User: The target is the UspA domain-containing protein from Octopus.

Target sequence: MAMTGEKRNVILAMDGSEHSNFALEFYKRNIYHPRDKVIAVHVPEYHKLQNSPSVITADADNLSEVFKEESGRIQKNVDTIKKRLDDAGLPDAEVKIIAGKPGEAIVHASQEEQAHLIVTGTRGLGTIRRTLVGSVSDYVLHHANVPVLICRHKSH

Starting minibinder: SVEEKLERILRKIASQNPDVDIAGLGKGDFENQVAYFTEFFLPIAMKQFEKIVKDEPELTEEQVLSKLEKKYQKVYDKLVEQARQ

Predicted starting complex, target first:
Amino acid sequence: MAMTGEKRNVILAMDGSEHSNFALEFYKRNIYHPRDKVIAVHVPEYHKLQNSPSVITADADNLSEVFKEESGRIQKNVDTIKKRLDDAGLPDAEVKIIAGKPGEAIVHASQEEQAHLIVTGTRGLGTIRRTLVGSVSDYVLHHANVPVLICRHKSH
Amino acid sequence: SVEEKLERILRKIASQNPDVDIAGLGKGDFENQVAYFTEFFLPIAMKQFEKIVKDEPELTEEQVLSKLEKKYQKVYDKLVEQARQ
């Protein structure tokens, strides 16, 4: 717990899923302090295009179109995250989009922001994976220098 | 390594217009846009490198890298043009 009256820097790992939204709401309801500086970190997931024959031989016009389509999907996720923060009563929370591997990006962001706490949900079950603690949360837990809150929504 | 050279090429290209929001991420987020462009295209460029080497074995590494640089410069120019419309 931070010292009395001292500002805490808090990283919220947000991926737009219901699991990350549960983590946000749990943090706001049970952990949040009015002096907290909240930074929502979103690490975009790309489509796996590396093995597609069409992308390997694609011309510049097609490549630019694929990039724009993926960028649009990312912006839509960011818009969702911003709305969820506003709805949770954190309209001033900063949203940072960080490229790269999610676990590494979250840990690096915590170091750059001198975070006192990292809040993450379990991996969203809207993907094919059924693991209870995803590789991202596992990486963050083992590599972060600060407390990590992993919020698991038990049902569903 | 070739991956490091391609990464540097992609970053150089993406850094050319700091005031243009090619990814729709917001104007104040330039470094992140450079990283996003680079991370998105690097795996694709690596596979394209491998295919060119296989298809045109007479080309040197530098010649293959130059072909890819020209291609990704065109990709970037198109994205900048679209963002400015």
């Amino acid at each position: 717990m931070a010292m009395t009256g001292e500002k805490r820097n808090v990283i919220l790992a947000m991926d737009g899923s219901e699991h990350s939204n549960f983590a946000l709401e749990f943090y706001k309801r049970n952990i949040y302090h009015p002096r907290d500086k909240v930074i929502a970190v979103h690490v975009p997931e790309y489509h796996k295009l590396q093995n597609s024959p069409s992308v390997i031989t694609a011309d510049a016009d097609n490549l630019s179109e694929v990039f724009k389509e993926e960028s649009g999907r990312i912006q839509k996720n960011v818009d969702t995250i911003k709305k969820r923060l506003d709805d949770a009563g954190l309209p001033d929370a900063e949203v940072k989009i960080i490229a790269g591997k999610p676990g590494e990006a979250i840990v690096h962001a915590s170091q750059e922001e001198q975070a006192h706490l990292i809040v993450t949900g379990t991996r969203g079950l809207g993907t094919i994976r059924r693991t209870l603690v995803g590789s991202v949360s596992d990486y963050v837990l083992h590599h972060a220098n600060v407390p990590v809150l992993i919020c698991r929504h038990k049902s569903h | 390594s070739v991956e490091e050279k391609l990464e540097r090429i992609l970053r150089k290209i993406a850094s050319q217009n700091p005031d243009v929001d090619i990814a729709g991420l917001g104007k104040g987020d330039f470094e992140n846009q450079v990283a996003y462009f680079t991370e998105f295209f690097l795996p694709i460029a690596m596979k394209q490198f491998e295919k060119i080497v296989k298809d045109e074995p007479e080309l040197t590494e530098e010649q293959v890298l130059s072909k890819l640089e020209k291609k990704y410069q065109k990709v970037y120019d198109k994205l900048v043009e679209q963002a400015r419309q």

Reply: All structures and binding effects here are computed predictions that experiments would have to confirm.

User: What does G26F/P43F do to the binder in round 1?

Reply: It is predicted to bind better and becomes the baseline. In the binder's loop, F26 reaches target I97, where glycine had no stable contact. In helix 2, F43 touches target N51 as well as Q50, though binder K47 loses its hydrogen bond to N51. Either ring could help by burying more surface.

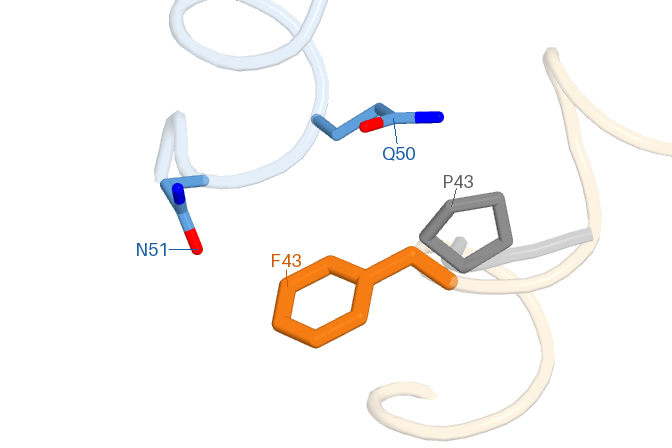
P43F, with the old side chain gray, the new one orange and target Q50 and N51 blue. In every panel, a dashed line is a polar contact in that particular model; a bond that most other predictions lack is treated as absent in the text.

User: What about F43P/S66E/V75A/R84K in round 2?

Reply: The set is predicted to be neutral, so the baseline stays. With proline back, binder K47 regains its hydrogen bond to target N51. In helix 3, the smaller A75 keeps target A60 but loses L63 and S64. Binder positions 66 and 84 stay off the interface.

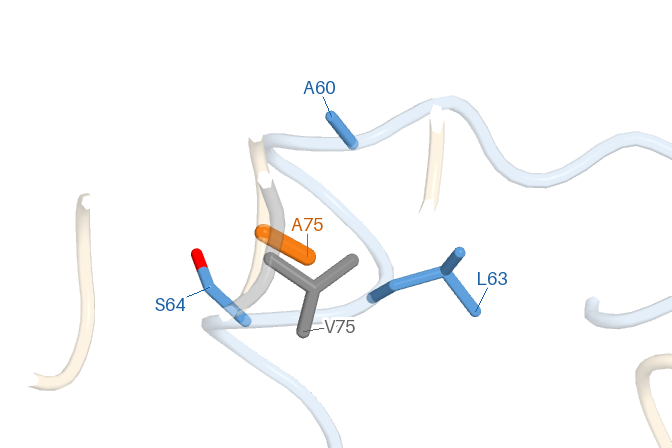
V75A beside target A60, L63 and S64.

User: And I22M/A35L/F40Y/K47I in round 3?

Reply: The calculation disfavors it. Binder L35 gains packing against target A99, and I47 still meets target I56. However, M22 only grazes target F67, and the more polar Y40 loses target V66 and a backbone hydrogen bond to Q50. These losses may outweigh the gain.

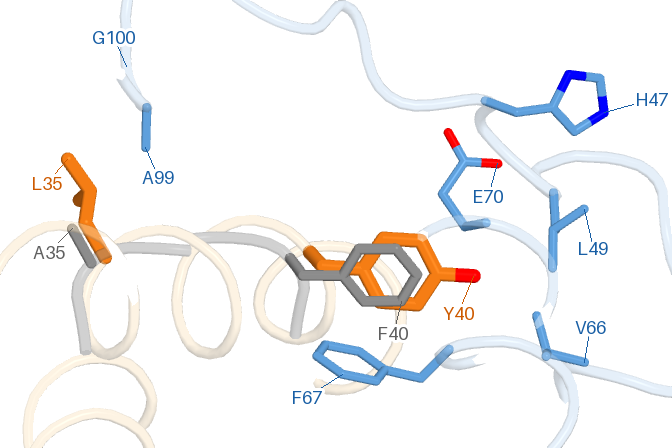
F40Y and A35L near target V66, F67, E70 and A99.

User: How does I44F/K51Y fare in round 4?

Reply: It is predicted to bind about equally well and is not kept. The larger F44 in helix 2 adds target L49 and L63, while Y51 trades target T57 for I56. Hydrogen bonds to target Q50 and I56 disappear elsewhere, possibly canceling the extra packing.

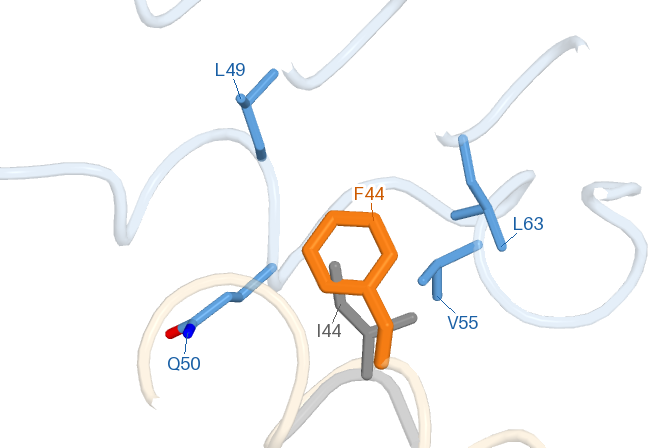
I44F among target L49, Q50, V55 and L63.

User: Round 5 is F26M/N32M/K51H/V75Q. What happens?

Reply: It is predicted to bind far worse. Binder N32 in helix 2 hydrogen-bonds to the target backbone at I97 and A99, which methionine's side chain cannot replicate. That is a plausible cause, though H51 also loosens from target T57. Binder M26 and Q75 retain their packing, and Q75 adds a hydrogen bond to target S64.

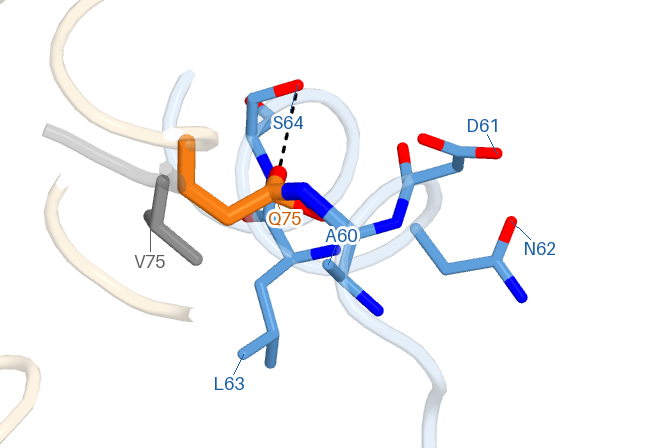
V75Q beside target A60, L63 and S64.

User: What does I22Y/L25H do in round 6?

Reply: This pair of loop substitutions is predicted to be deleterious. Y22 still rests on target F67, but H25 loses target Q75, and the hydrogen bond to target S71 passes from binder Y36 to the A23 backbone. Polar histidine may suit the patch around target I74 and I97 less than leucine does.

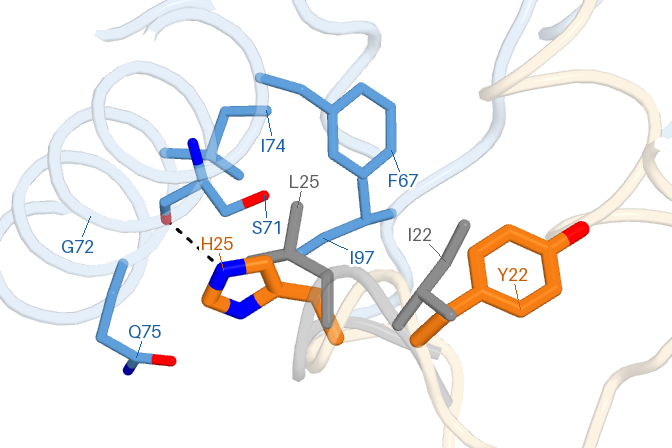
L25H and I22Y near target F67, S71, I74, Q75 and I97.

User: And I22E/L25I/Y36F/K51Q in round 7?

Reply: It is predicted to bind worse. Charged E22 leaves target F67, and I25 merely brushes target S71, suggesting that leucine's shape matters. Lacking a hydroxyl, F36 loses the hydrogen bond to S71, while Q51 gives up target T57. Any of these could contribute.

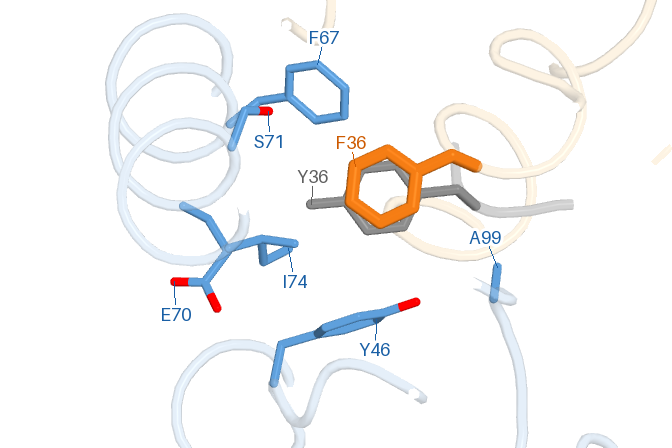
Y36F among target Y46, F67, S71 and I74.

User: What comes of L25T/I44L/V75D/K78R in round 8?

Reply: The calculation strongly disfavors it. The short T25 retains only target Q75, and binder D75 puts a charge where valine covered target L63. Lost hydrophobic packing probably outweighs the salt bridge from R78 to target D61. Binder L44 exchanges target Q50 for I56.

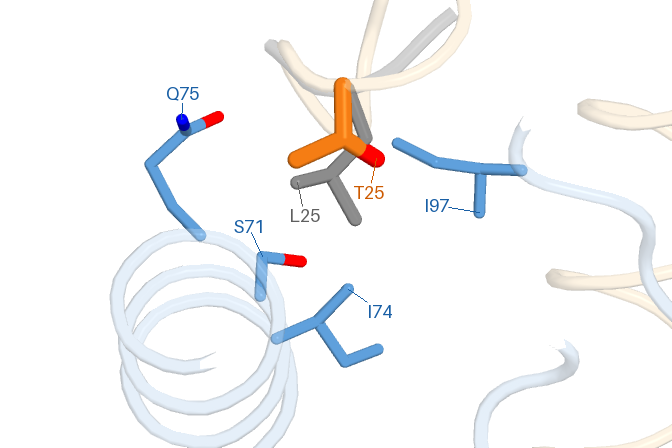
L25T near target S71, I74, Q75 and I97.

User: How about L25A/F40M/F41L/K71R in round 9?

Reply: It is predicted to be deleterious. M40 preserves phenylalanine's contacts, so the cost may lie elsewhere. Binder A25 no longer reaches target S71 or I97, L41 loses target L63 and most contact with F67, and R71 drops the hydrogen bond to the backbone of target A58.

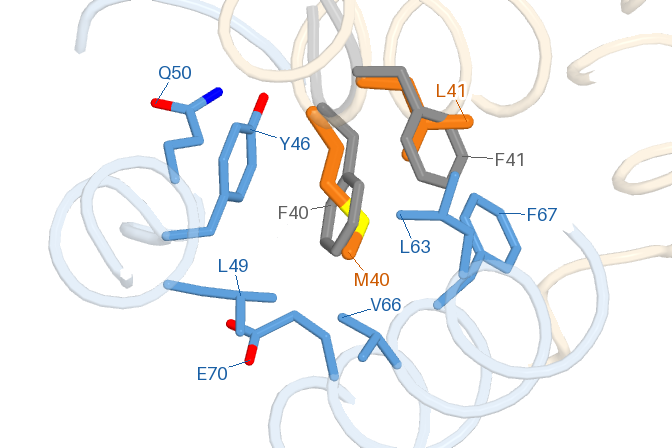
F40M and F41L near target Y46, L63, V66 and F67.

User: Round 10 is F43P/I52M. What changes?

Reply: Predicted binding is about the same, and the baseline stands. Binder position 52 makes no lasting contact, and losing the ring's packing on target N51 again restores the hydrogen bond from binder K47. This suggests that G26F was the more useful half of round 1.

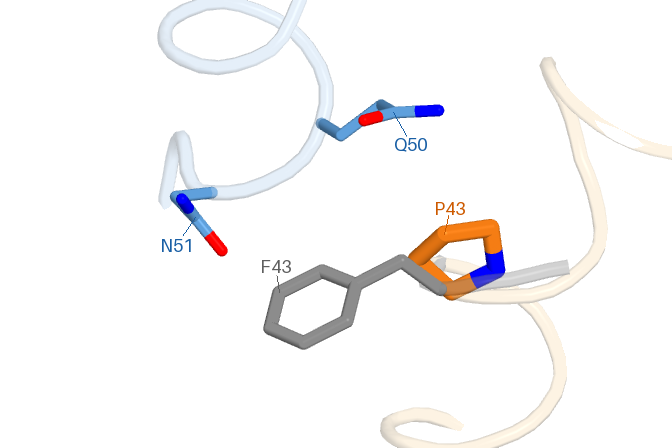
F43P beside target Q50 and N51.

User: And E3K/F43P/I52M/L79I in round 11?

Reply: The calculation treats it as neutral, so it is not carried forward. P43 behaves as before, and binder K3 and M52 lie off the interface. I79 in helix 3 keeps target S64 and F67 but loses K68, apparently at little cost.

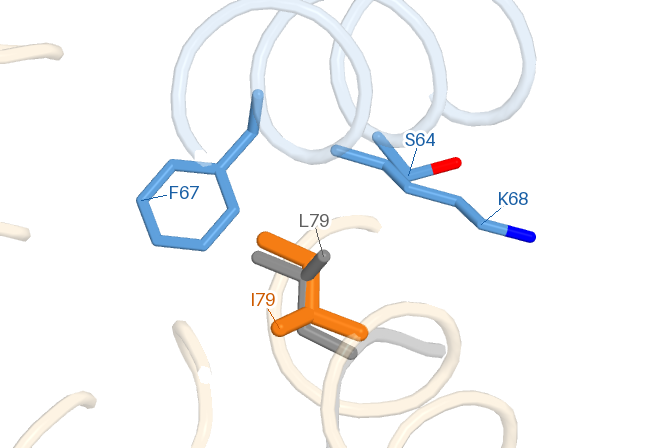
L79I beside target S64, F67 and K68.

User: What does E39R/F40L/K74M/K78Q do in round 12?

Reply: It is predicted to bind far worse. R39 reverses a charge and loses hydrogen bonds to target Q50 and G100, L40 keeps only target F67 and E70, and binder M74 and Q78 have no stable contacts. The whole binder shifts, taking F26 off target I97, so no single substitution can be blamed.

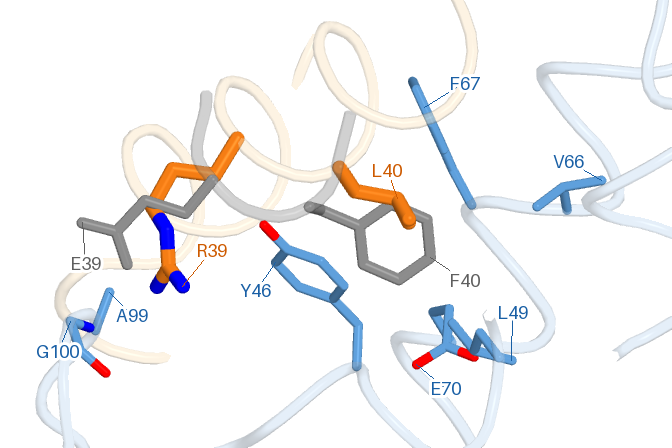
F40L and E39R near target Y46, F67, E70 and G100.

User: What about E39K/I44A/Y72H/K74R in round 13?

Reply: It is predicted to be neutral and is set aside. K39 loses target G100 but meets Y46 and keeps its backbone hydrogen bond to Q50, so binder position 39 seems not to require an acid. Binder A44 and H72 give up most of their packing, and R74 remains marginal. The contacts do not explain why those losses are tolerated.

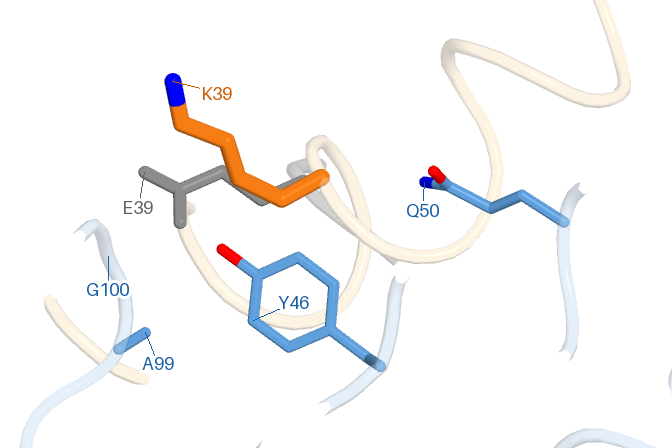
E39K near target Y46, Q50 and G100.

User: How does F40E/F41Y/K51F/K78R fare in round 14?

Reply: It is disfavored by the calculation. Binder E40 loses target Y46 and V66 and brings a negative charge close to target E70. Repulsion and lost packing may outweigh Y41's new hydrogen bond to the target L63 backbone and R78's salt bridge to target D61. F51 moves from target T57 to I56.

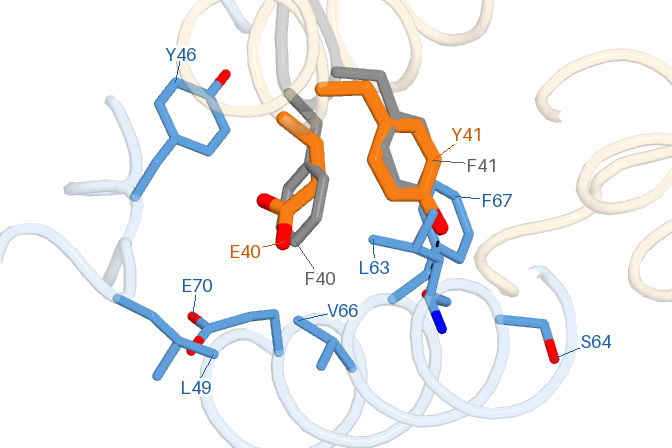
F40E and F41Y near target Y46, L63, F67 and E70.

User: And I22F/F26W/K51L/K71Y in round 15?

Reply: It is predicted to bind worse. The new rings keep their predecessors' contacts, and W26 adds a hydrogen bond to the target I97 backbone. Yet L51 makes only glancing contact, binder L25 loses target I97, and binder F40 and Q48 lose contacts with target V66 and V55, respectively. The added bulk may disturb neighboring residues.

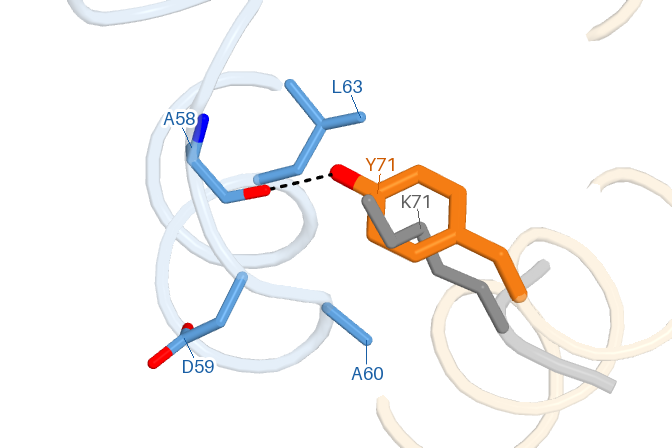
K71Y beside target A58, D59, A60 and L63.

User: What comes of F26L/F37V/I44H/Y72R in round 16?

Reply: It is predicted to be strongly deleterious. The binder cannot be placed reliably, so its new contacts are unknown. The replaced side chains covered target I97, F67, Q50, V55 and L63, and shrinking them or making them polar may remove too much hydrophobic surface at once.

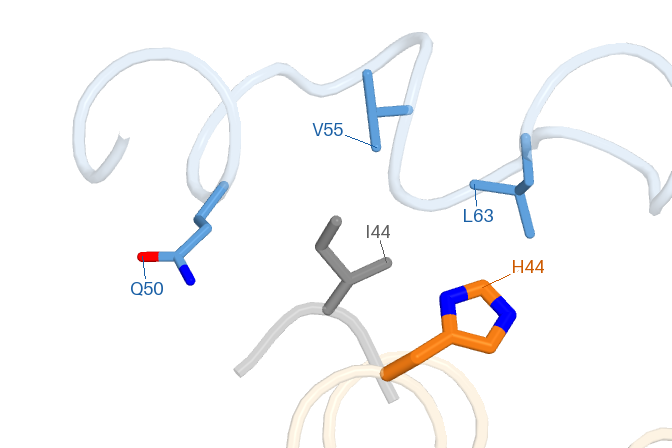
I44H, laid onto the baseline's pose, near target Q50, V55 and L63.

User: How about V2T/F40L/F43P/V75A in round 17?

Reply: It is predicted to be beneficial and becomes the baseline. L40 loses target V66 but, unlike in round 12, keeps Y46 and the backbone hydrogen bond to Q50. Binder P43 and A75 cover less, and T2 is off the interface. Meanwhile, binder K71 gains target D59 and A60, and Y36 adds a hydrogen bond to the target S71 backbone. Smaller side chains may let the helices settle, but no substitution is isolated.

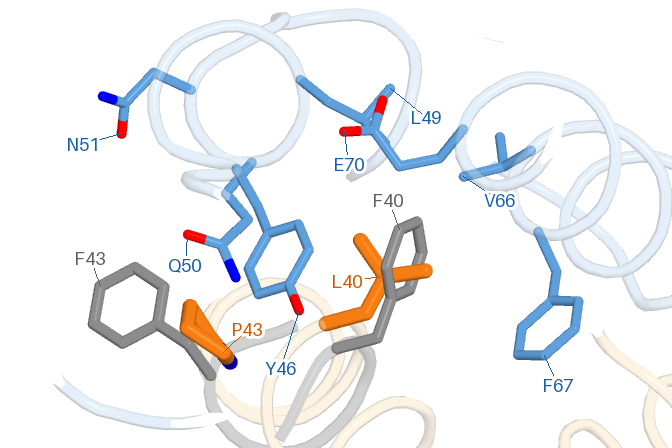
F40L and F43P near target Y46, Q50, N51, F67 and E70.

User: What does N32A/K78H do in round 18?

Reply: It is predicted to bind worse than the new baseline. A32 loses the hydrogen bonds to the target backbone at I97 and A99, echoing round 5. H78 replaces a salt bridge to target D61 with a hydrogen bond and leaves S64. Either loss could be responsible.

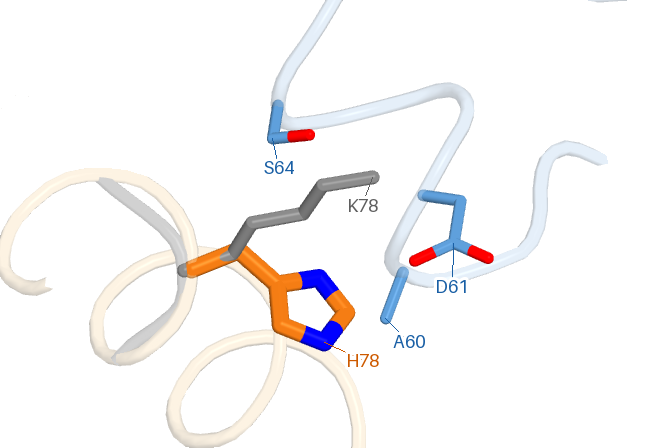
K78H beside target A60, D61 and S64.

User: Which design is best overall, and what does this target want?

Reply: The round 17 design, which differs from the start by V2T/G26F/F40L/V75A and is predicted to bind far better than it.

Final sequence: STEEKLERILRKIASQNPDVDIAGLFKGDFENQVAYFTELFLPIAMKQFEKIVKDEPELTEEQVLSKLEKKYQKAYDKLVEQARQ

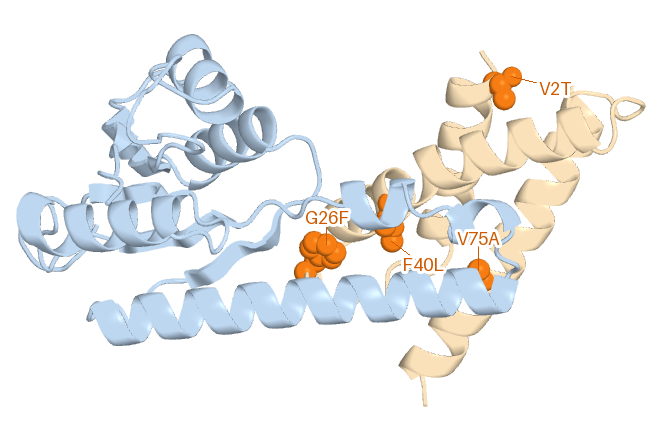
The final complex, with the target pale blue, the binder pale orange and side chains that differ from the start as orange spheres.

The predictions favor hydrophobic cover over target Y46, L63 and F67, supplied by binder I22, Y36, F37, L40, F41 and L79, with L25 and F26 against target I97. Position 40 suits a nonpolar side chain that need not be aromatic, and small residues suffice at 43 and 75. The favored polar links run from binder N32 to the target backbone at I97 and A99, Y36 to target S71, K71 to target A58, and K78 to target D61.

The predictions disfavor combinations that replace binder I22, L25 or N32, put an acid at 40 or 75, or strip several hydrophobic contacts together. Larger rings are no guarantee of better predicted binding. Because the substitutions come in groups, each of these positional preferences remains an inference.